Ferredoxins are small iron-sulfur proteins that carry electrons. The target here is one from an unclassified member of the Bacteroidota, and the sequence may be only one domain of it.

Target sequence: MVRIIFQRAKCIGCGSCVEVAPDRWKMNNLDGKSILIDAKGKKGFFTIELTDDEYQENKEAESICPMHIIRVEKY

The site centers on a cysteine-rich loop, residues 11 to 15, with helical stretches on either side. A strand-and-loop segment from Met27 to Lys33 and a second loop, Pro66 to His68, complete it. The surface is mixed: Ile12, Ile64, Pro66 and Met67 are greasy, Lys10 and Lys33 are positive, Glu19 is negative, and the loop offers backbone for hydrogen bonds.

The binder is an antibody Fv, with heavy-chain residues marked H: and light-chain residues L:, numbered straight along each chain.

Starting design: VH: EVQLVESGGGLVRPGRSLRLSCTVSGFTASYSVISWVRQAPGKGLEWISFITNKRRGLTKEYAASVKGRFTISRDDSKNIAYLQMNSLKTEDTAVYYCTRGGGNLGSGGSRHFMYVWGQGTTVTVSS VL: DIQMTQSPSSLSASVGDRVTITCRTSQDVSNYLAWYQQKPGKAPKLLIFDAEILFTGVPSRFSGSGSGTVFTLTISSLQPEDFAAYYCQQYYSDTGTFGQGTRLEIK

This is the structural model for those sequences.
């Protein structure tokens, strides 16, 4: 199982995560920040739990994020 | 790590042309809004131009001081942006910075701030 | 064009001081305001975006506040490396105007 945690309020809007993981990330044109697709939001943090199939590309999104606000964990 | 490296600056006479290049490394340029910002000697920062990415329509804008003389373009296959500067004037003398935009508000991404900056390239326009 | 006015234009301070720089805009720019630091001979660096969000790697002694037409940058305890020029920039409009700058000097 894979958990992704995203602190959206601090997103700089670069689009890097969308480029490397387009199946899980998209841009919101209204505020210029990314969206973690299907994530549940609470107090500015967005979380989703997935099977291992998406681990590698989202781990790349974690590493390329200039704000370091994406965390990808196996559990 | 994303880096921007400008090149093509130099000394030119008024009325001549230069083309500046901005080479993007450590990330593909295809999602980037690229801007040029200049700084005349001893002066503040002046925004010059931006170009949005292909997905946002490759929209361009120019500051009034350069509109009609400067043309911004990009070649995403080479990760390069360009600033073609024609009919140069002495007041165009400055350090020119290439930047990558953040925020990117609106459908065009035209409203942005600059979170990655190149080292700058110097253009001197003098008789 | 949205006019951007920084105050003061220059400031002398000692290491350890609390410093506040103000940026005033000619119209409401919501929270679409960024702050930059520039050291002599170097490119500017982003400090703060969306009025108050610290860019990665920026020390926590820097903070931003404000919305609408008045914004502040605060350095809570000045360090030797903080002596630089500071610029605000609005990105509410397409032209992305910068303030005229504030030079922070050692006393």
């Amino acid at each position: 199982m894979v958990r992704i945690i995203f602190q959206r309020a601090k997103c700089i809007g670069c689009g890097s995560c969308v480029e490397v993981a387009p199946d899980r990330w998209k841009m919101n044109n209204l505020d210029g920040k990314s969206i973690l697709i299907d994530a549940k939001g609470k107090k500015g943090f967005f979380t989703i739990e997935l099977t291992d199939d998406e681990y590698q590309e989202n781990k790349e999104a974690e590493s390329i994020c200039p704000m370091h606000i994406i965390r990808v964990e196996k559990y | 790590e994303v880096q921007l490296v400008e090149s093509g600056g130099g000394l030119v006479r008024p009325g001549r042309s230069l083309r500046l290049s901005c080479t993007v490394s450590g990330f593909t340029a295809s999602y980037s809004v690229i801007s040029w910002v200049r700084q005349a000697p001893g002066k503040g920062l002046e925004w010059i131009s931006f170009i949005t990415n292909k997905r946002r329509g490759l929209t361009k804008e120019y500051a009034a001081s350069v509109k009609g003389r400067f043309t911004i373009s990009r070649d995403d296959s080479k990760n390069i942006a360009y600033l073609q500067m024609n009919s140069l004037k002495t007041e165009d003398t400055a350090v020119y910075y290439c930047t990558r935009g953040g925020g990117n508000l609106g459908s065009g991404g035209s409203r942005h701030f600059m979170y990655v900056w190149g080292q700058g390239t110097t253009v001197t326009v003098s008789s | 064009d949205i006019q951007m006015t920084q105050s003061p234009s220059s400031l002398s301070a000692s290491v350890g001081d609390r410093v506040t720089i103000t940026c005033r805009t000619s119209q409401d720019v919501s929270n679409y305001l960024a702050w930059y630091q520039q050291k002599p001979g170097k490119a500017p660096k982003l400090l703060i975006f969306d009025a108050e969000i610290l860019f990665t790697g920026v020390p926590s002694r820097f903070s931003g506040s404000g919305s609408g037409t008045v914004f502040t940058l605060t350095i809570s305890s000045l360090q030797p490396e903080d002596f630089a020029a500071y610029y605000c920039q609005q990105y509410y409009s397409d032209t992305g105007t910068f303030g005229q700058g504030t030079r922070l000097e050692i006393k």

In its modelled complex, the first heavy loop (CDR-H1) faced the helix around Glu19, the long CDR-H3 lay over Ile12 and Asn29, and the light chain covered Ile12, Met67 and the lysines. The complexes were generated by a model and the binding effects predicted by scoring them; nothing was measured.

Round 1 combined H:Arg56→Gln, H:Tyr115→Leu and L:Phe49→Met. H:Arg56, in CDR-H2, hydrogen-bonded to Asn29. H:Tyr115, in CDR-H3, lay against Ile12, Cys14 and Pro66, and L:Phe49, a framework residue, covered Cys11, Ile12 and Met67. Once the three swaps were introduced, the predicted interaction weakened greatly, and the working design stayed as it was. The model could not place the variant reliably, so no new contacts can be read. Losing two aromatic rings over a greasy patch may have contributed.

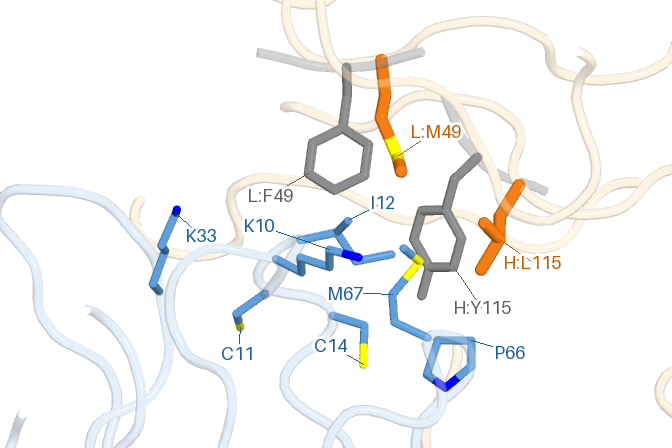
L:Phe49→Met and H:Tyr115→Leu near Cys11, Ile12, Cys14, Pro66 and Met67, with old side chains in gray, new ones in orange and the target's residues in blue. Throughout, dashed lines are the polar contacts of just the one model drawn; a bond that most other predictions lack is treated as absent in the text.

Round 2 paired H:Phe27→Arg with L:Phe49→His. H:Phe27, in CDR-H1, touched Ser16, Glu19 and Ile64; L:Phe49 still covered Cys11, Ile12 and Met67. Against the working design, the pair likely lost on binding, by a wide predicted margin, and was dropped. Again the placement was too uncertain to interpret. Both swaps put more polar groups where phenylalanine had met greasy residues, which may be part of the reason.

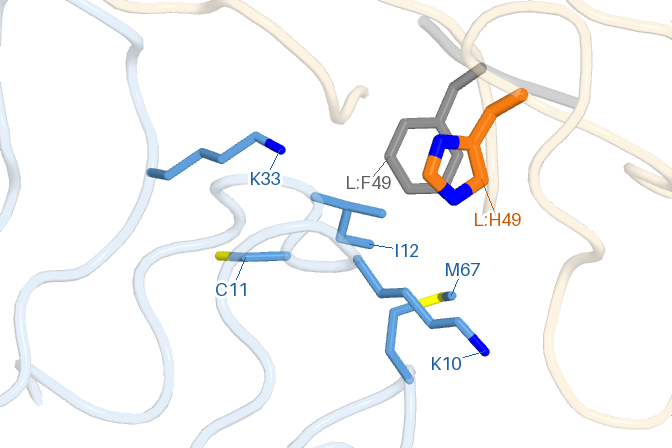
L:Phe49→His beside Cys11, Ile12 and Met67.

Round 3 was a single swap, H:Phe27→Tyr, at the same CDR-H1 position. With it, the predicted association seemed to hold, about level with the working design, which was kept. The tyrosine still met Ile64 but no longer Ser16 or Glu19, and two hydrogen bonds to Asn29 vanished elsewhere, from H:Arg56 and the backbone of H:Gly106. Tyrosine keeps the aromatic ring, which may be why so little changed overall.

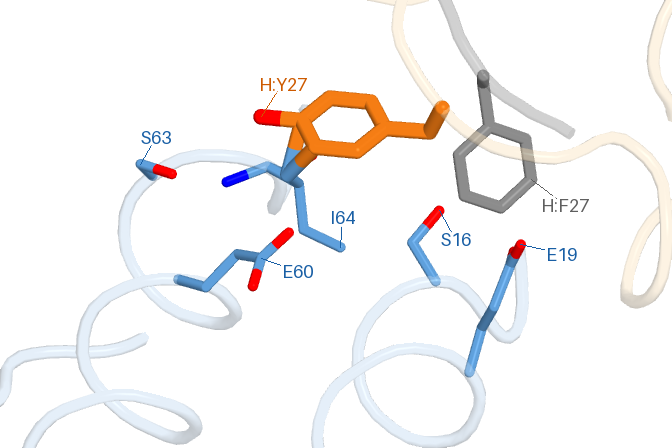
H:Phe27→Tyr near Ser16, Glu19 and Ile64.

Round 4 tested H:Asn104→Phe alone. This CDR-H3 asparagine used its side chain to hydrogen-bond to the backbone of Gly13. Against the target, the swap made for a better binder by prediction, and it was carried forward. The phenylalanine sat against Asn29 and Gly32, while the same two hydrogen bonds to Asn29 disappeared. The larger nonpolar surface may have more than repaid the lost polar contacts.

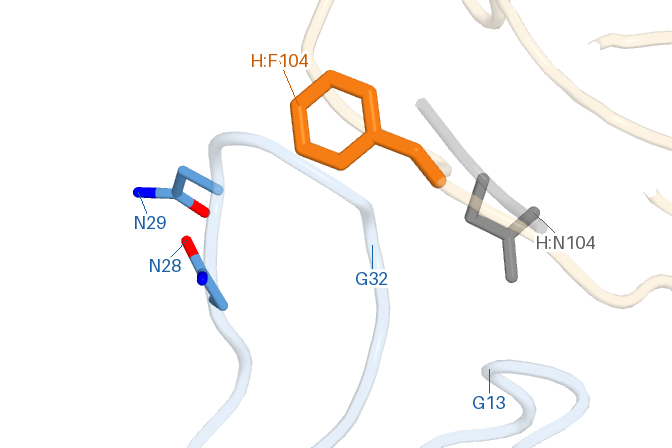
H:Asn104→Phe near Gly13, Asn29 and Gly32.

Round 5 joined H:Gly101→Leu, H:Phe104→Gly and H:Tyr115→Asp. H:Gly101 only grazed Cys14, H:Phe104 was the newly gained contact with Asn29 and Gly32, and H:Tyr115 still covered Ile12, Cys14 and Pro66. Checked in silico, the trio looked like a large binder downgrade, and the working design stood. No dependable placement came out. One plausible factor is that aspartate brings a charge to a largely greasy spot, but the three effects cannot be separated.

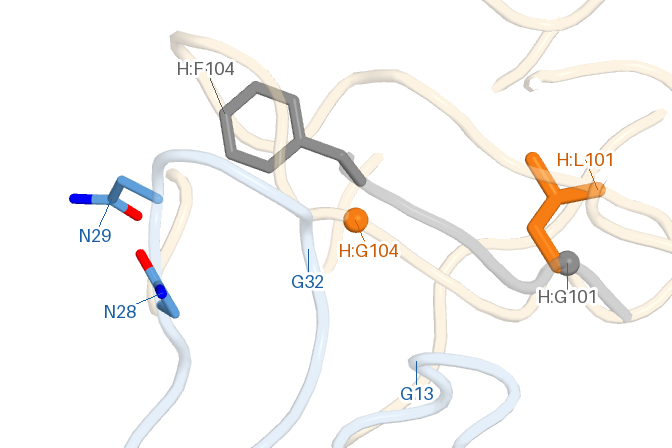
H:Phe104→Gly and H:Gly101→Leu near Gly13, Asn29 and Gly32, with the variant laid onto the earlier design's pose.

Round 6 put H:Gly102→Pro together with L:Phe55→Tyr. H:Gly102 brushed Ile12 and Gly13 from CDR-H3; L:Phe55, in CDR-L2, lay on Ile12 and Met67. What the pair did, basically, was leave predicted binding as it was, so neither swap was kept. The proline rested on Gly13, and the tyrosine held both of the old contacts. H:Gly103 lost its backbone hydrogen bond with Ile12, while the side chain of H:Arg111 gained one to Ile12's backbone, a trade that may have evened out.

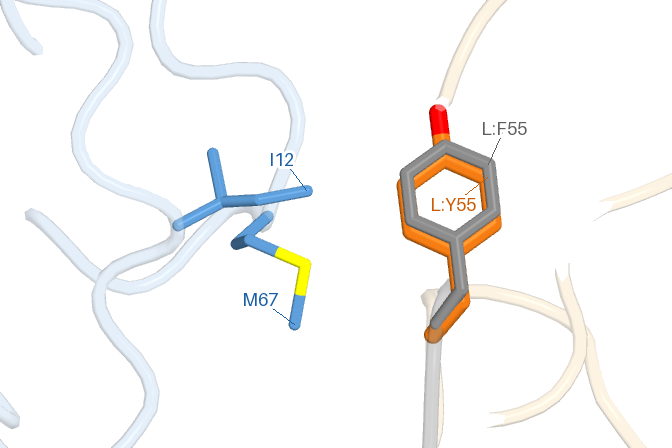
L:Phe55→Tyr over Ile12 and Met67.

Round 7 brought H:Gly102→Ser, L:Tyr32→Phe and L:Phe55→His. H:Gly102 and L:Phe55 had the contacts just described, and L:Tyr32, in CDR-L1, lightly touched Leu30. Once these were introduced, the predicted interaction weakened greatly, and they were discarded. With no trustworthy placement, the contacts explain nothing here. Histidine is more polar than phenylalanine and may suit Ile12 and Met67 less well.

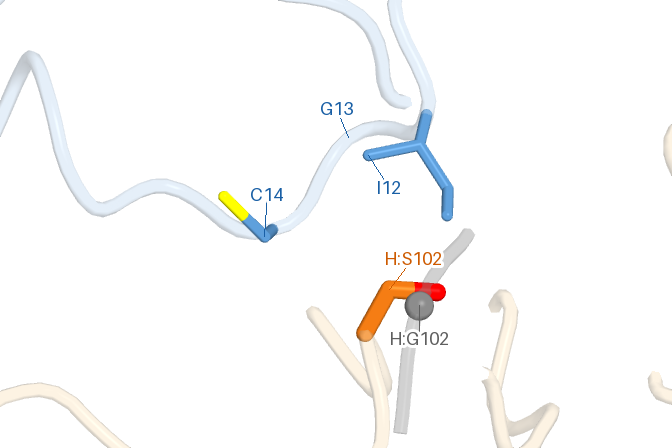
H:Gly102→Ser near Ile12, Gly13 and Cys14.

Round 8 tried H:Gly102→Ser again, now with L:Ile53→Tyr. L:Ile53, in CDR-L2, rested on Lys10. Against the working design, the pair likely lost on binding, and it was not kept. The serine only skimmed Ile12, Gly13 and Cys14, and the new tyrosine met Ala9 instead of Lys10. H:Phe104 and L:Phe49 picked up contacts, but H:Gly103 lost its backbone hydrogen bond with Ile12 and H:Tyr115 lost Pro66. Those losses may have outweighed the gains.

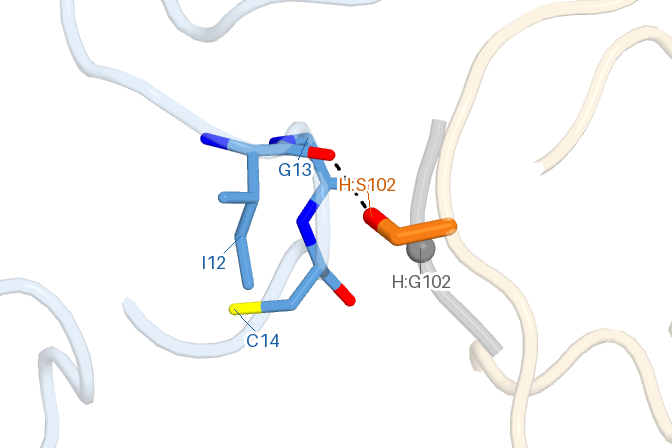
H:Gly102→Ser near Ile12, Gly13 and Cys14, in the round that also changed L:Ile53.

Round 9 isolated one position with H:Tyr115→Ile, replacing the ring that lay over Ile12, Cys14 and Pro66. With this swap, the predicted association seemed to deteriorate badly, and the tyrosine stayed. The model gave no reliable placement. Isoleucine is greasy too, so hydrophobicity alone does not seem to be enough; the larger aromatic side chain probably matters.

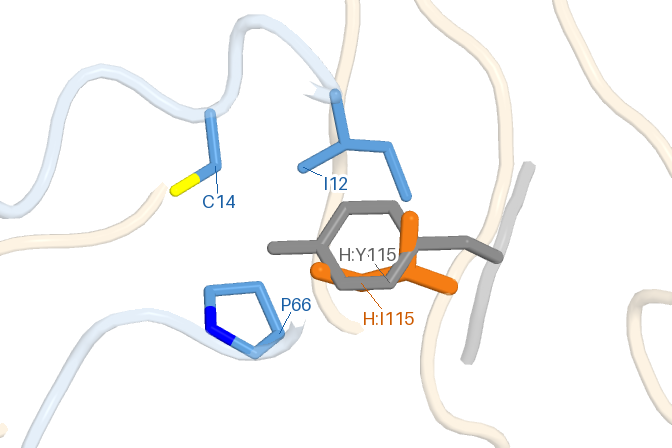
H:Tyr115→Ile near Ile12, Cys14 and Pro66.

Round 10 grouped H:Phe113→Tyr, H:Tyr115→Leu and L:Phe49→Leu. H:Phe113, in CDR-H3, sat on Ile12; the other two had their familiar contacts around Ile12. Against the target, the group made for a worse binder by prediction, and the working design was unchanged. The antibody settled in a different pose. H:Tyr113 hydrogen-bonded to Ser16, H:Leu115 touched Ile64 and Pro66, and L:Leu49 met Ile12 and Pro66. With the whole arrangement moved, no single swap can be blamed.

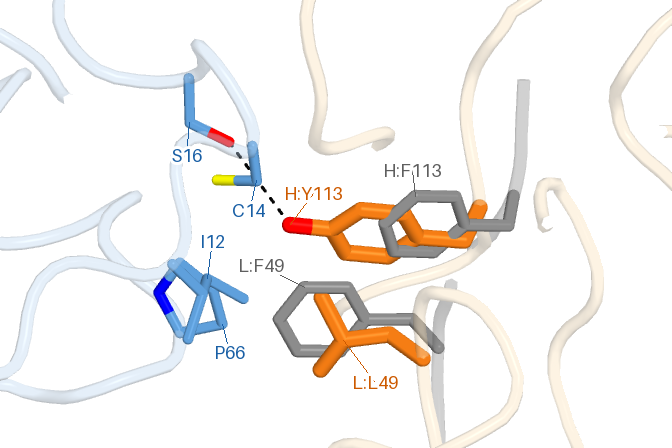
L:Phe49→Leu and H:Phe113→Tyr near Ile12, Ser16 and Pro66, with the old binder laid onto the new pose.

Round 11 paired H:Phe104→Ser with L:Ile53→Tyr. H:Phe104 still covered Asn29 and Gly32, and L:Ile53 still rested on Lys10. Checked in silico, the pair looked like a large binder downgrade, and it was rejected. The serine touched Asp31, the tyrosine reached Ala9 and Lys10, and the pose shifted. In the shift, H:Asn53 lost a hydrogen bond to Glu19 and H:Arg55 lost Val18. The smaller serine gives up nonpolar surface, a possible contributor.

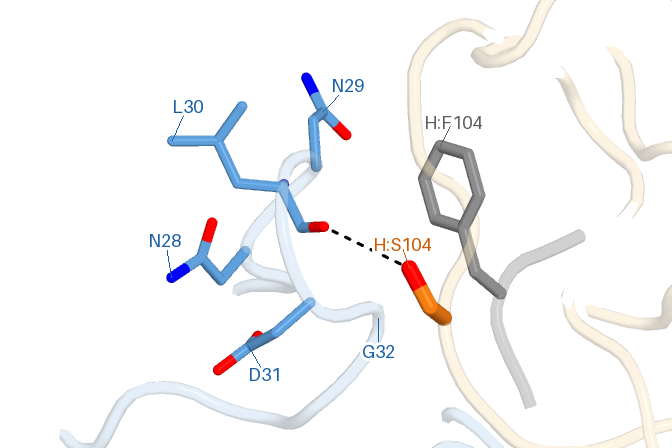
H:Phe104→Ser near Asn29, Asp31 and Gly32.

Round 12 kept H:Phe104→Ser but matched it with H:Gly102→Ile, again replacing the cover on Asn29 and Gly32 and the glycine beside Ile12 and Gly13. What the pair did, basically, was reduce predicted binding by a large amount, so the working design held. No placement was firm enough to interpret. The bulk of isoleucine where glycine had been may have been hard to fit.

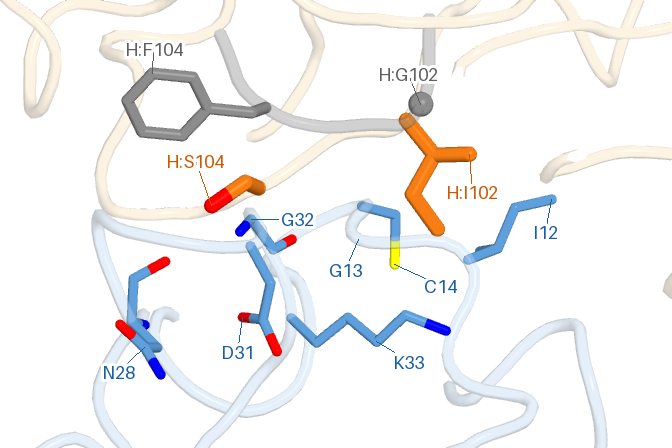
H:Gly102→Ile and H:Phe104→Ser near Ile12, Gly13 and Gly32, with the variant laid onto the earlier design's pose.

Round 13 combined H:Phe104→Ser with H:Leu105→Met and H:Phe113→Ile. H:Phe104 covered Asn29 and Gly32, H:Leu105 had no lasting contact with the target, and H:Phe113 sat on Ile12. Once the trio was introduced, the predicted interaction strengthened, and all three swaps were carried forward. The serine made no stable contact, but H:Met105 now lay against Asp31 and Gly32, and H:Ile113 kept its hold on Ile12. Methionine's long, flexible side chain may have taken over some of the cover phenylalanine gave.

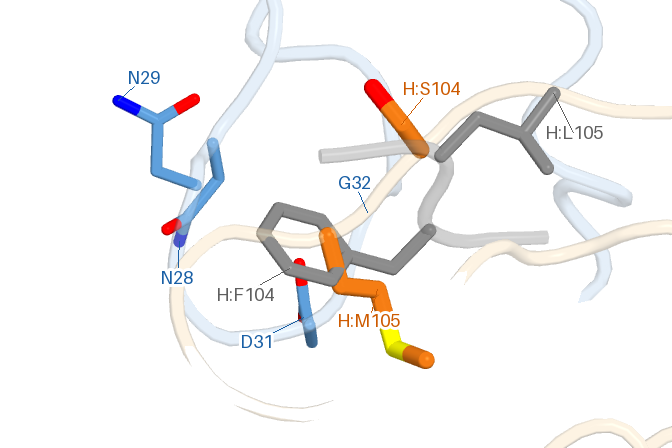
H:Phe104→Ser and H:Leu105→Met near Asn29, Asp31 and Gly32.

Round 14 returned to H:Gly102→Ser, this time with L:Leu54→Ala. H:Gly102 now skimmed Gly13 and Cys14, and L:Leu54, in CDR-L2, just reached Met67. Against the working design, the pair likely won on binding, and both swaps were carried forward. The serine's side chain hydrogen-bonded to the backbone of Ile12 and rested on Gly13 and Cys14; the alanine touched Met67 as lightly as before. The new hydrogen bond is the likeliest reason, though the pair was not split.

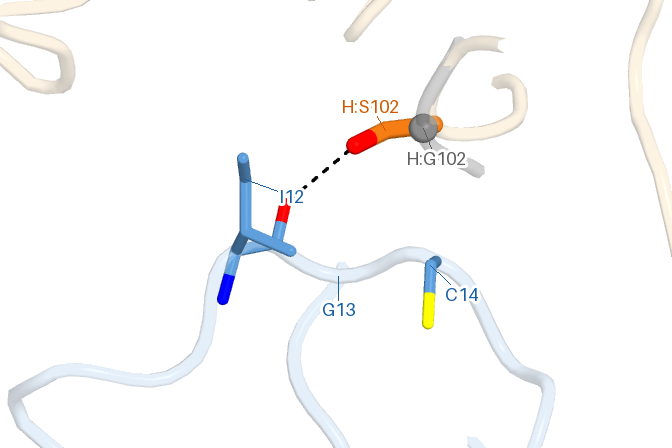
H:Gly102→Ser near Ile12, Gly13 and Cys14, in the round that also changed L:Leu54.

Round 15 changed two CDR-H2 neighbors, H:Arg55→Lys and H:Arg56→Met. H:Arg55 formed a salt bridge with Glu19 and lay along Val18; H:Arg56's side chain hydrogen-bonded to the backbone of Gly13 and Cys14. With these swaps, the predicted association seemed to deteriorate, and the arginines stayed. Neither new residue held a stable contact, and H:Asn53 lost its hydrogen bond to Glu19. Lysine keeps the positive charge, so the likelier problem is the lost contacts, not the charge itself.

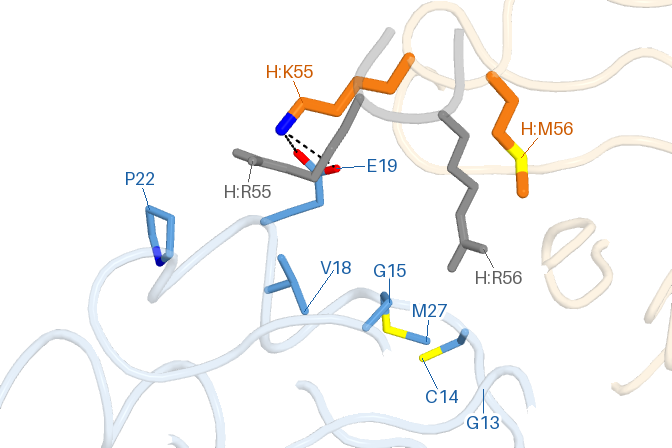
H:Arg55→Lys and H:Arg56→Met near Gly13, Cys14, Val18 and Glu19.

Round 16 gathered H:Phe27→Trp, H:Arg111→Gln and L:Thr56→Met. H:Phe27 touched Ile64. H:Arg111, in CDR-H3, hydrogen-bonded to the backbone of Cys11 and Ile12 and lay along Gly32 and Lys33, despite sharing Lys33's positive charge. L:Thr56 hydrogen-bonded to the backbone of Pro66 and touched His68. Against the target, the trio made for a worse binder by prediction, and it was dropped. The tryptophan kept Ile64 and L:Met56 met Met67 and His68, but H:Gln111 had no stable contact. Losing the arginine's hydrogen bonds may be the main cost.

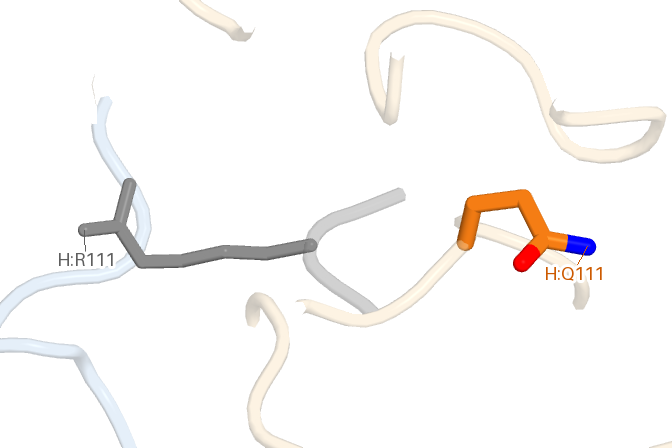
H:Arg111→Gln, with the old binder laid onto the new pose and no target residue close enough to be drawn.

The best design was therefore the one from round 14. It differs from the start by H:Gly102→Ser, H:Asn104→Ser, H:Leu105→Met, H:Phe113→Ile and L:Leu54→Ala, and its predicted binding ranked far better than the start's.

Final design: VH: EVQLVESGGGLVRPGRSLRLSCTVSGFTASYSVISWVRQAPGKGLEWISFITNKRRGLTKEYAASVKGRFTISRDDSKNIAYLQMNSLKTEDTAVYYCTRGSGSMGSGGSRHIMYVWGQGTTVTVSS VL: DIQMTQSPSSLSASVGDRVTITCRTSQDVSNYLAWYQQKPGKAPKLLIFDAEIAFTGVPSRFSGSGSGTVFTLTISSLQPEDFAAYYCQQYYSDTGTFGQGTRLEIK

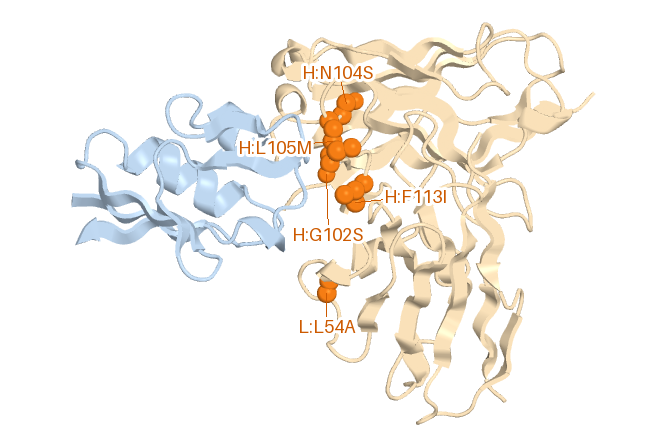
The whole final complex, with the target in pale blue, the binder in pale orange and the side chains that differ from the start as orange spheres.

What does this target want from a binder? The predictions favor an aromatic cover over the greasy patch of Ile12, Pro66 and Met67. H:Tyr115 is the clearest case: isoleucine alone cost a great deal, and leucine and aspartate appeared only in losing groups. L:Phe49 likewise lost in every group that changed it, though never tested alone. L:Phe55 tolerated tyrosine, while H:113 can apparently be isoleucine.

Around the helix, the predictions favor an aromatic at H:27, where tyrosine was neutral, and arginines at H:55 and H:56 to reach Glu19 and the loop backbone. H:Arg111 also looks worth keeping, and L:Asp50, never changed, pairs its negative charge with Lys33.

The tip of CDR-H3 depends on context. Serine at H:102 lost in two groups and won in a third, once it hydrogen-bonded to Ile12's backbone. Serine at H:104 won only alongside H:Met105 and H:Ile113. Best avoided, on these predictions, are losing the ring at H:115, trading away the CDR-H2 arginines and, more tentatively, tyrosine at L:53, which appeared in two losing pairs.